Researcher: Which surface of the target does this minibinder cover?

The target is a cupin type-2 domain-containing protein from Jeotgalibaca: MSEFVHQEDHFNPISDYSERAIAVYNDDLMAVKVRFNQLTDDRNMHQHMHQQLTYVVRGSFRFYKDDEEIVVKAGDSLLFEPHVRHGCIPLEVNSELFDIFTPMRDEFLDVTKSN

The starting binder has 78 residues: QESPRDKFVRLFAEFVKKNGYKVSPEITYQDAKSIYRQMKKVGADNVPGLKAFHDRYMGKYIDFEPLLAAVRAFDASQ

A model of the two together, with the target as the first chain:
């Protein structure tokens, strides 16, 4: 498990256009930050067993859920059920997400893994 | 020296392939670490707990009885 409070971000690149920082976590949930430092057309569609709550911290995004899409902005939140196919593209440089997973995504502790 | 977690991840991938379950390799490996953590939390002897976990996250893809047998066999080998 992490420290009780997270105050310093350590971003690692996860693609040419994005980077991730691990925030707080325990065995049941994990929070991460994802910052998009470049615009991209890569939706990066993926799926995982983990339920995901996404909060838009800054900027705006086009999110995709299967074949549906929606534009979201800072202050909005999204929920993805287990195994739901999803992805996004930033609409502004330096757009940022705060993602919470349950159960925790153990693979994100291996800094070489993406998604 | 392979850790118990890494051993489980490897054996879980073999289990999925041998039983003909159709999941992508990335889902199999990424999910397997989380499955190991949940299995350790619930405990191999807690069948209702393992069933609830299975039904929530894997019921569309993997049958419970073969999974339960595999989890118990792995746990006994540790």
């Amino acid at each position: 498990m992490s420290e009780f409070v997270h105050q310093e971000d350590h971003f690692n690149p996860i693609s040419d256009y994005s980077e991730r920082a691990i925030a707080v976590y325990n065995d049941d949930l994990m929070a991460v930050k994802v910052r998009f430092n470049q615009l991209t057309d890569d939706r990066n569609m993926h799926q995982h067993m983990h339920q995901q709550l996404t909060y838009v911290v800054r900027g705006s995004f086009r999110f995709y859920k299967d074949d549906e899409e929606i534009v979201v902005k800072a202050g909005d939140s999204l929920l993805f059920e287990p195994h739901v196919r999803h992805g996004c593209i930033p609409l502004e440089v330096n757009s940022e997400l705060f993602d919470i997973f349950t159960p925790m995504r153990d693979e994100f502790l291996d800094v070489t893994k993406s998604n | 020296q392979e850790s118990p977690r890494d051993k489980f991840v490897r054996l879980f991938a073999e289990f999925v392939k041998k039983n003909g379950y159709k999941v992508s390799p990335e889902i199999t490996y990424q999910d397997a670490k989380s499955i190991y953590r949940q299995m350790k939390k619930v405990g191999a002897d807690n069948v209702p707990g393992l069933k609830a976990f299975h039904d929530r996250y894997m019921g569309k893809y993997i049958d419970f009885e073969p999974l339960l047998a595999a989890v118990r066999a792995f746990d006994a080998s540790q």

Modeller: It covers a patch made largely of loops, where methionines, prolines and histidines lie beside several acidic residues. The binder meets it mainly with its second and third helices. All structures and outcomes here are computed predictions, plausible but unconfirmed by measurement. Each step is compared with the working design, the best one so far.

Researcher: What comes of p.Asp31Met in helix 2 with p.Phe53Trp in helix 3?

Modeller: The pair scores above the start and becomes the working design. Binder Met31 still rests against target Met49, though without the aspartate's hydrogen bond to that backbone. Binder Trp53 keeps target Met49 and adds Pro103. Among other shifts, binder Tyr29 gains contacts with target Glu107 and Asp110. A nonpolar neighbour may suit Met49 better than a charged one, but this step cannot separate the substitutions.

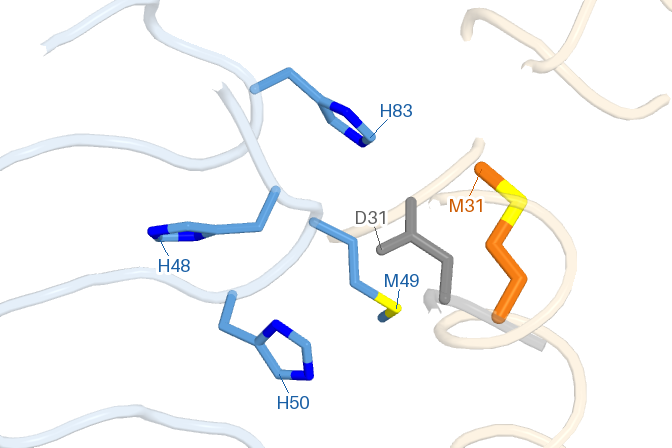
The p.Asp31Met site with target His48, Met49, His50 and His83, showing the old side chain in gray, the new in orange and target residues in blue. Throughout, dashed lines are the polar contacts of just the one model drawn; some don't hold up in repeat predictions, and the text doesn't count them.

Researcher: And p.Lys41Trp, further along helix 2?

Modeller: It scores far below the working design. Binder Lys41 forms a salt bridge with target Asp28, whereas the variant has no reliable placement on the target. A bulky, neutral ring is probably a poor replacement for a positive charge beside this acidic loop.

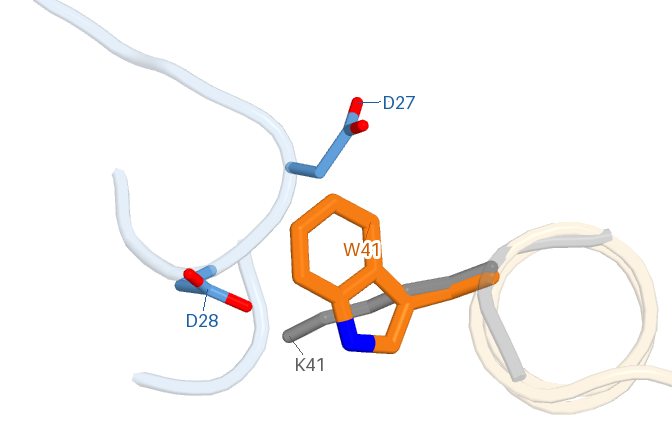
The p.Lys41Trp variant laid onto the earlier pose, beside target Asp27 and Asp28.

Researcher: What about p.Arg56Tyr in helix 3 with p.Tyr61Glu in a loop?

Modeller: That combination is far inferior by the score. In the working design, binder Arg56 hydrogen-bonds to target Gln51, and binder Tyr61 lies against target His83. The variant's position is uncertain, so its contacts are unknown, and either substitution could be responsible.

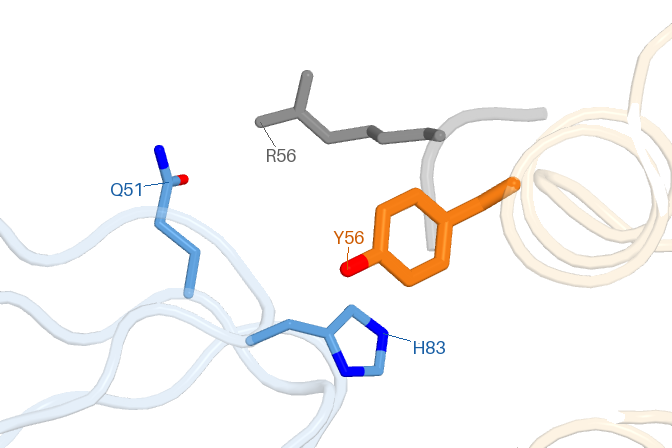
The p.Arg56Tyr substitution overlaid on the earlier pose, with target Gln51 and His83.

Researcher: How does p.Tyr61Asp fare alone?

Modeller: It scores below the working design, so the tyrosine stays. The binder's aromatic ring rests on target His83, which the short aspartate only grazes. Losing that packing probably outweighs gains elsewhere, including a salt bridge from binder Arg5 to target Asp110.

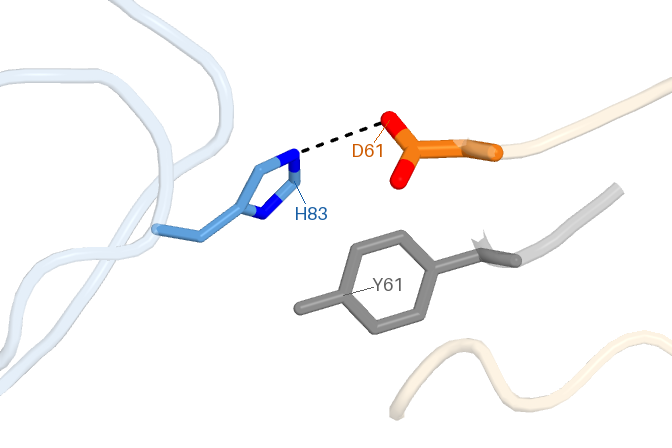
The p.Tyr61Asp site beside target His83.

Researcher: What does p.Ser34Ile do in helix 2?

Modeller: The variant lands far below the working design in score. The binder's small Ser34 sits against target Met49, and with isoleucine no dependable complex is predicted. There may be too little room for a branched side chain.

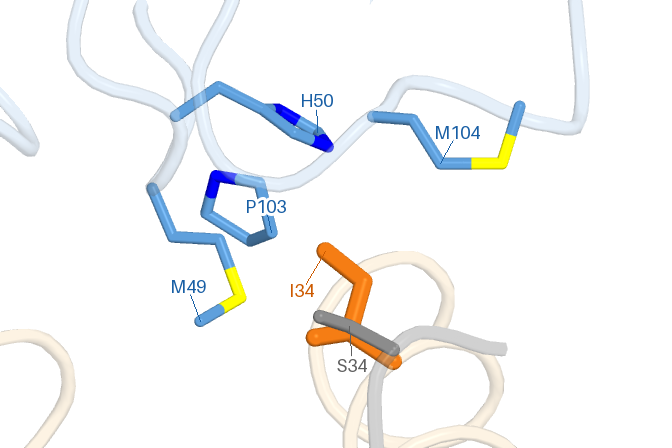
The p.Ser34Ile site with target Met49, His50, Pro103 and Met104.

Researcher: And p.Ser34Leu together with p.Tyr61His?

Modeller: By the score, it is far inferior. It replaces the binder serine touching target Met49 and the tyrosine touching target His83, leaving the docking unresolved. Crowding at position 34 would fit both leucine and isoleucine, although the histidine may contribute here.

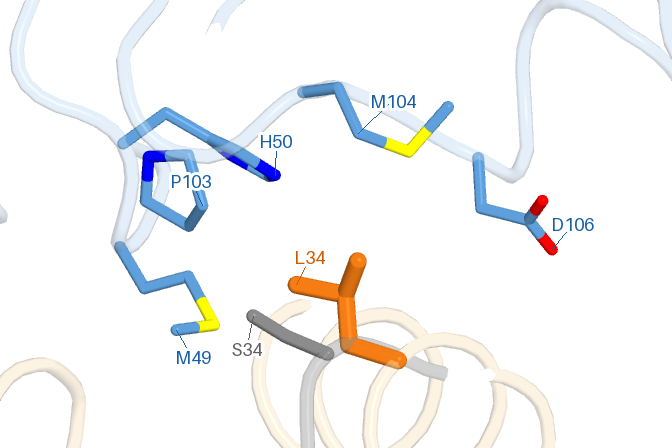
The p.Ser34Leu site with target Met49, His50, Pro103, Met104 and Asp106.

Researcher: What follows from p.Gln30Ile in helix 2 with p.Arg56Ala?

Modeller: This pair scores far below the working design. Binder Gln30 lies along target His48, Met49 and His50, hydrogen-bonding to the Met49 backbone and to Glu107. Isoleucine's side chain cannot make those bonds, nor can alanine replace binder Arg56's bond to target Gln51. Either loss might explain why no convincing arrangement emerges.

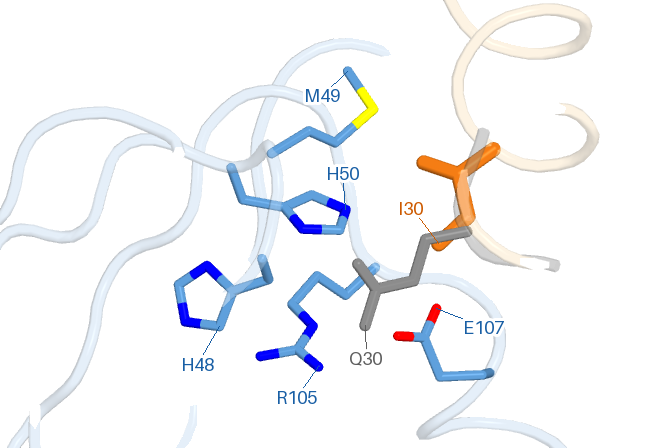
The p.Gln30Ile site with target His48, Met49, His50, Arg105 and Glu107.

Researcher: What about p.Trp53Phe, which restores the starting residue?

Modeller: It is superior by the score and is carried forward. Both rings contact target Met49 and Pro103, so tryptophan's extra bulk seems unnecessary, and binder Tyr61 gains a hydrogen bond to target Gln47. The working design now differs from the start only by p.Asp31Met, which shows that this substitution is favorable by itself.

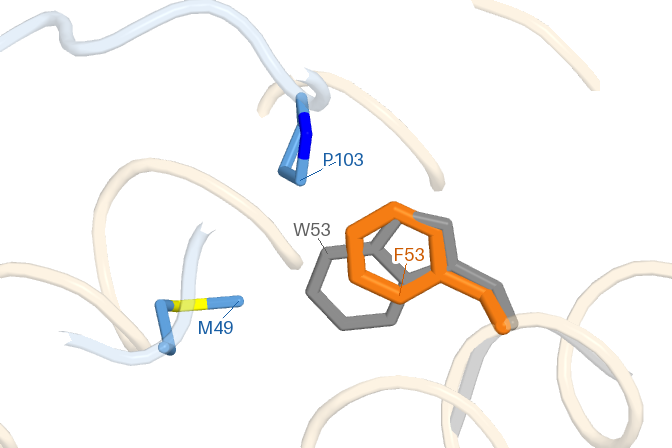
The p.Trp53Phe site beside target Met49 and Pro103.

Researcher: How do p.Ile27Pro in helix 2 and p.Tyr57Lys in helix 3 fare?

Modeller: Together they score far below the working design. Binder Ile27 touches target Gln47, while binder Tyr57 spans target Met49, Pro82, Thr102 and Pro103 and hydrogen-bonds through its backbone to His83. The variant cannot be placed with confidence. Proline may disturb the helix, and lysine trades a broad ring for a charge on a largely nonpolar patch, but their effects are not separated.

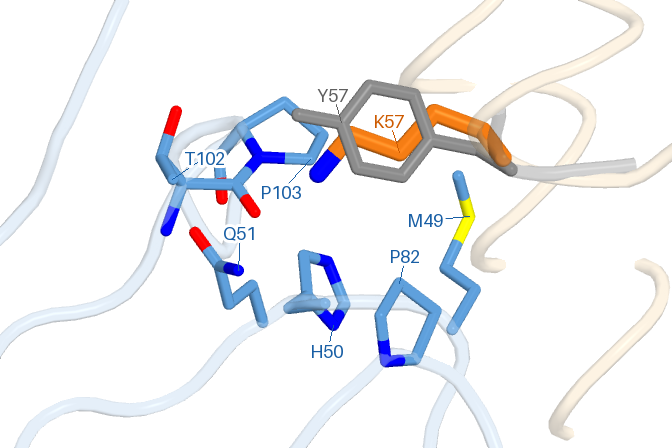
The p.Tyr57Lys substitution laid onto the earlier pose, near target Met49, Pro82, Thr102 and Pro103.

Researcher: And p.Gln30Tyr with p.Arg37Tyr, both in helix 2?

Modeller: The result is far inferior by the score, with no trustworthy binding geometry. Binder Arg37 ordinarily bridges the negative charges of target Asp27 and Asp106 and leans on Met104. Tyrosine cannot form those salt bridges, and at binder position 30 it may fit the target loop less well than glutamine. Either change could matter.

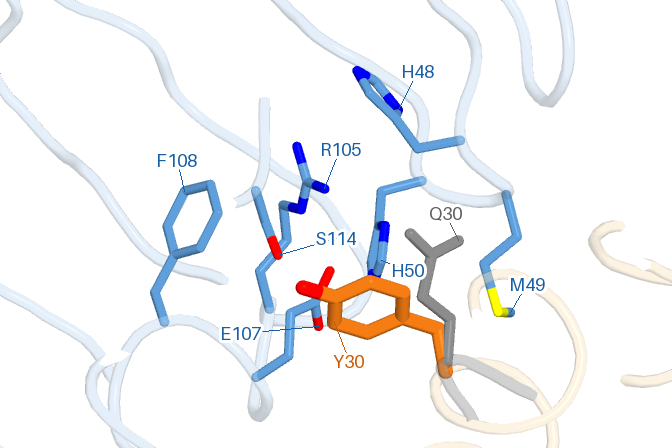
The p.Gln30Tyr substitution overlaid on the earlier pose, near target His48, Met49, His50 and Glu107.

Researcher: What happens with p.Lys33Leu in the same helix?

Modeller: It scores above the working design and replaces it. Binder Lys33 contacts target Asp106 and forms a salt bridge with Asp110. Leucine gives up that bridge and nestles against both Asp106 and Glu107, perhaps using their nonpolar carbons. Some other contacts disappear, including binder Phe53's with target Met49, so the contacts explain the gain only partly.

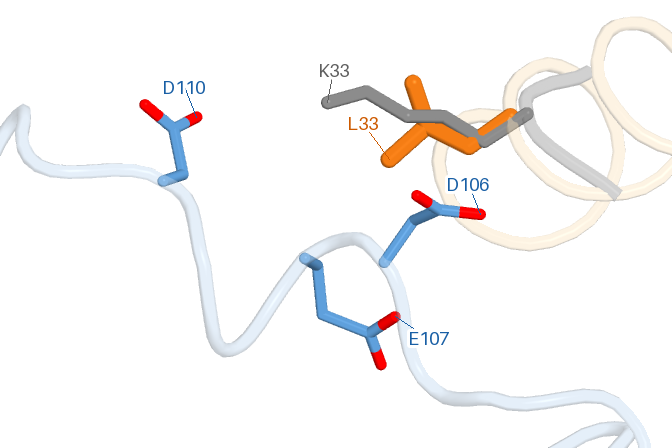
The p.Lys33Leu site with target Asp106, Glu107 and Asp110.

Researcher: What about p.Gln30Arg alone?

Modeller: That scores far below the new working design. The binder's glutamine fits against target His48, Met49 and His50 and bonds to the Met49 backbone, while arginine leaves the complex ill-defined. Since arginine can also donate hydrogen bonds, glutamine's length and neutrality are probably part of the fit.

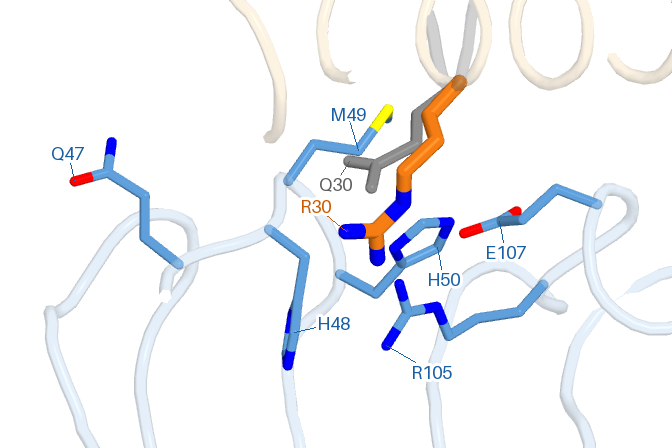
The p.Gln30Arg variant laid onto the earlier pose, near target His48, Met49, His50, Arg105 and Glu107.

Researcher: And p.Arg56Trp?

Modeller: By the score it is far inferior. At this stage binder Arg56 forms a salt bridge with target Glu81, and tryptophan yields no credible placement. A long, charged side chain able to reach target Glu81 or Gln51 seems useful, which also fits the paired steps involving tyrosine and alanine here.

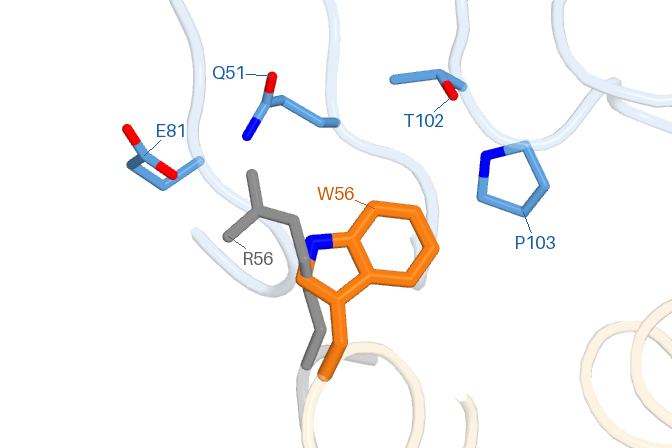
The p.Arg56Trp site with target Gln51, Glu81, Thr102 and Pro103.

Researcher: How does p.Ile27His turn out?

Modeller: It scores far below the working design. The histidine exchanges isoleucine's packing on target Gln47 for a hydrogen bond to that residue's backbone. Although contacts appear elsewhere, binder Gln30 loses its hold on target His48 and Met49, including the backbone hydrogen bond. The new bond may come at the expense of a more valuable fit nearby.

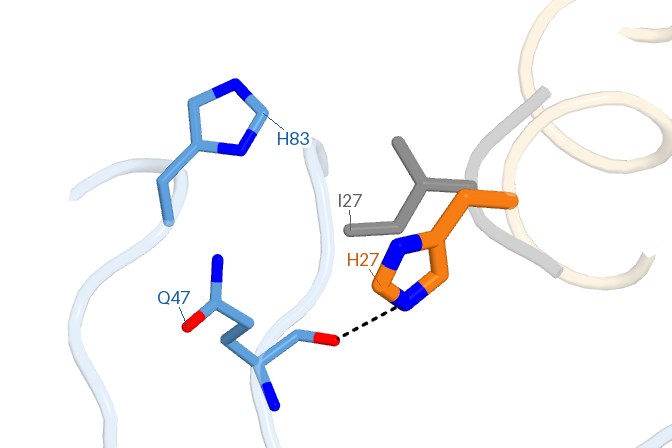
The p.Ile27His site beside target Gln47 and His83.

Researcher: What comes of p.Gln30Met with p.Arg37Asn?

Modeller: The pair is far inferior by the score, and where it would sit is unclear. Methionine is near glutamine in size but lacks the amide for bonding to the target's Met49 backbone. Asparagine has neither arginine's reach nor its charge for target Asp27 and Asp106. Both losses are plausible causes.

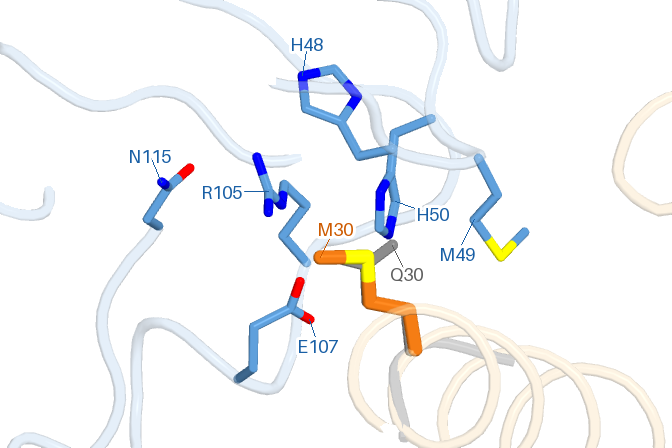
The p.Gln30Met site near target His48, Met49, His50 and Glu107.

Researcher: And p.Tyr57Val?

Modeller: Valine scores far below the working design's tyrosine. It retains target Met49 and Pro103 but loses Pro82, Thr102 and the backbone hydrogen bond to His83. Binder Phe53 also leaves target Pro103, and binder Arg56 loses its bridge to target Glu81. The large ring apparently helps seat this whole stretch of helix 3.

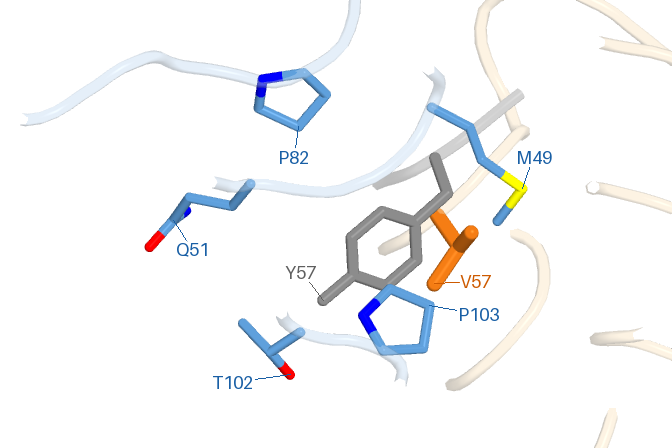
The p.Tyr57Val site with target Met49, Gln51, Pro82, Thr102 and Pro103.

Researcher: What does p.Met31Phe do?

Modeller: It is superior by the score and is kept. Phenylalanine preserves methionine's contact with target Met49 and also reaches His83. Binder Phe53 regains target Met49, while binder Ile27 leaves target Gln47. The broad ring probably fills the space between the two target loops more fully.

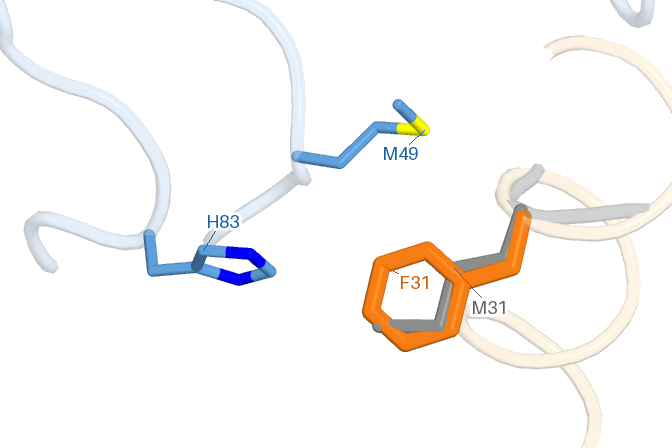
The p.Met31Phe site beside target Met49 and His83.

Researcher: Which design is best overall?

Modeller: The one from that last step: QESPRDKFVRLFAEFVKKNGYKVSPEITYQFALSIYRQMKKVGADNVPGLKAFHDRYMGKYIDFEPLLAAVRAFDASQ

It scores far above the start, and its interface is predicted with confidence. Its net substitutions are p.Asp31Phe and p.Lys33Leu.

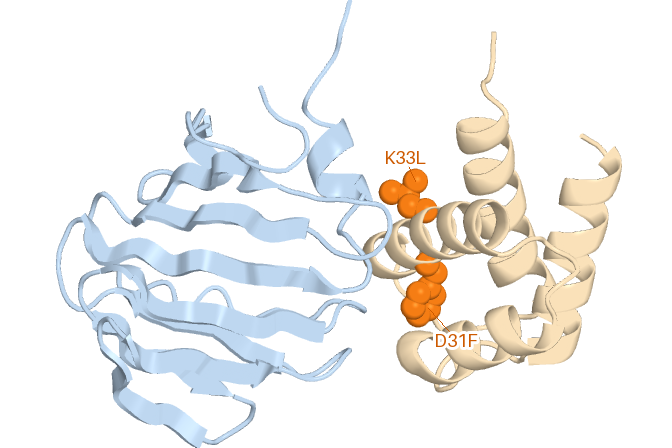
The whole final complex, with the target in pale blue, the binder in pale orange and the side chains from p.Asp31Phe and p.Lys33Leu as orange spheres.

Researcher: So what does this target want from a binder?

Modeller: The predictions favor an aromatic cluster around target Met49. Binder Phe31 extends it toward target His83, binder Phe53 toward target Pro103, and binder Tyr57 across target Pro82, Thr102 and Pro103. Binder Tyr61 adds another ring against target His83. Alongside these, the binder does best with glutamine at 30 for the target's Met49 backbone, a small serine at 34, isoleucine at 27 and leucine at 33.

Around that core, the predictions favor positive charges facing acids: binder Arg37 with target Asp27 and Asp106, binder Lys41 with target Asp28, and binder Arg56 with target Glu81. The case for Arg37 is less direct, because it only ever changes together with Gln30, and position 33 shows that a salt bridge can be dispensable.

They disfavor enlarging binder position 34, shrinking the rings at 57 or 61, replacing the charges at 41 or 56 with tryptophan, and disturbing Gln30, whether directly or through a neighbour.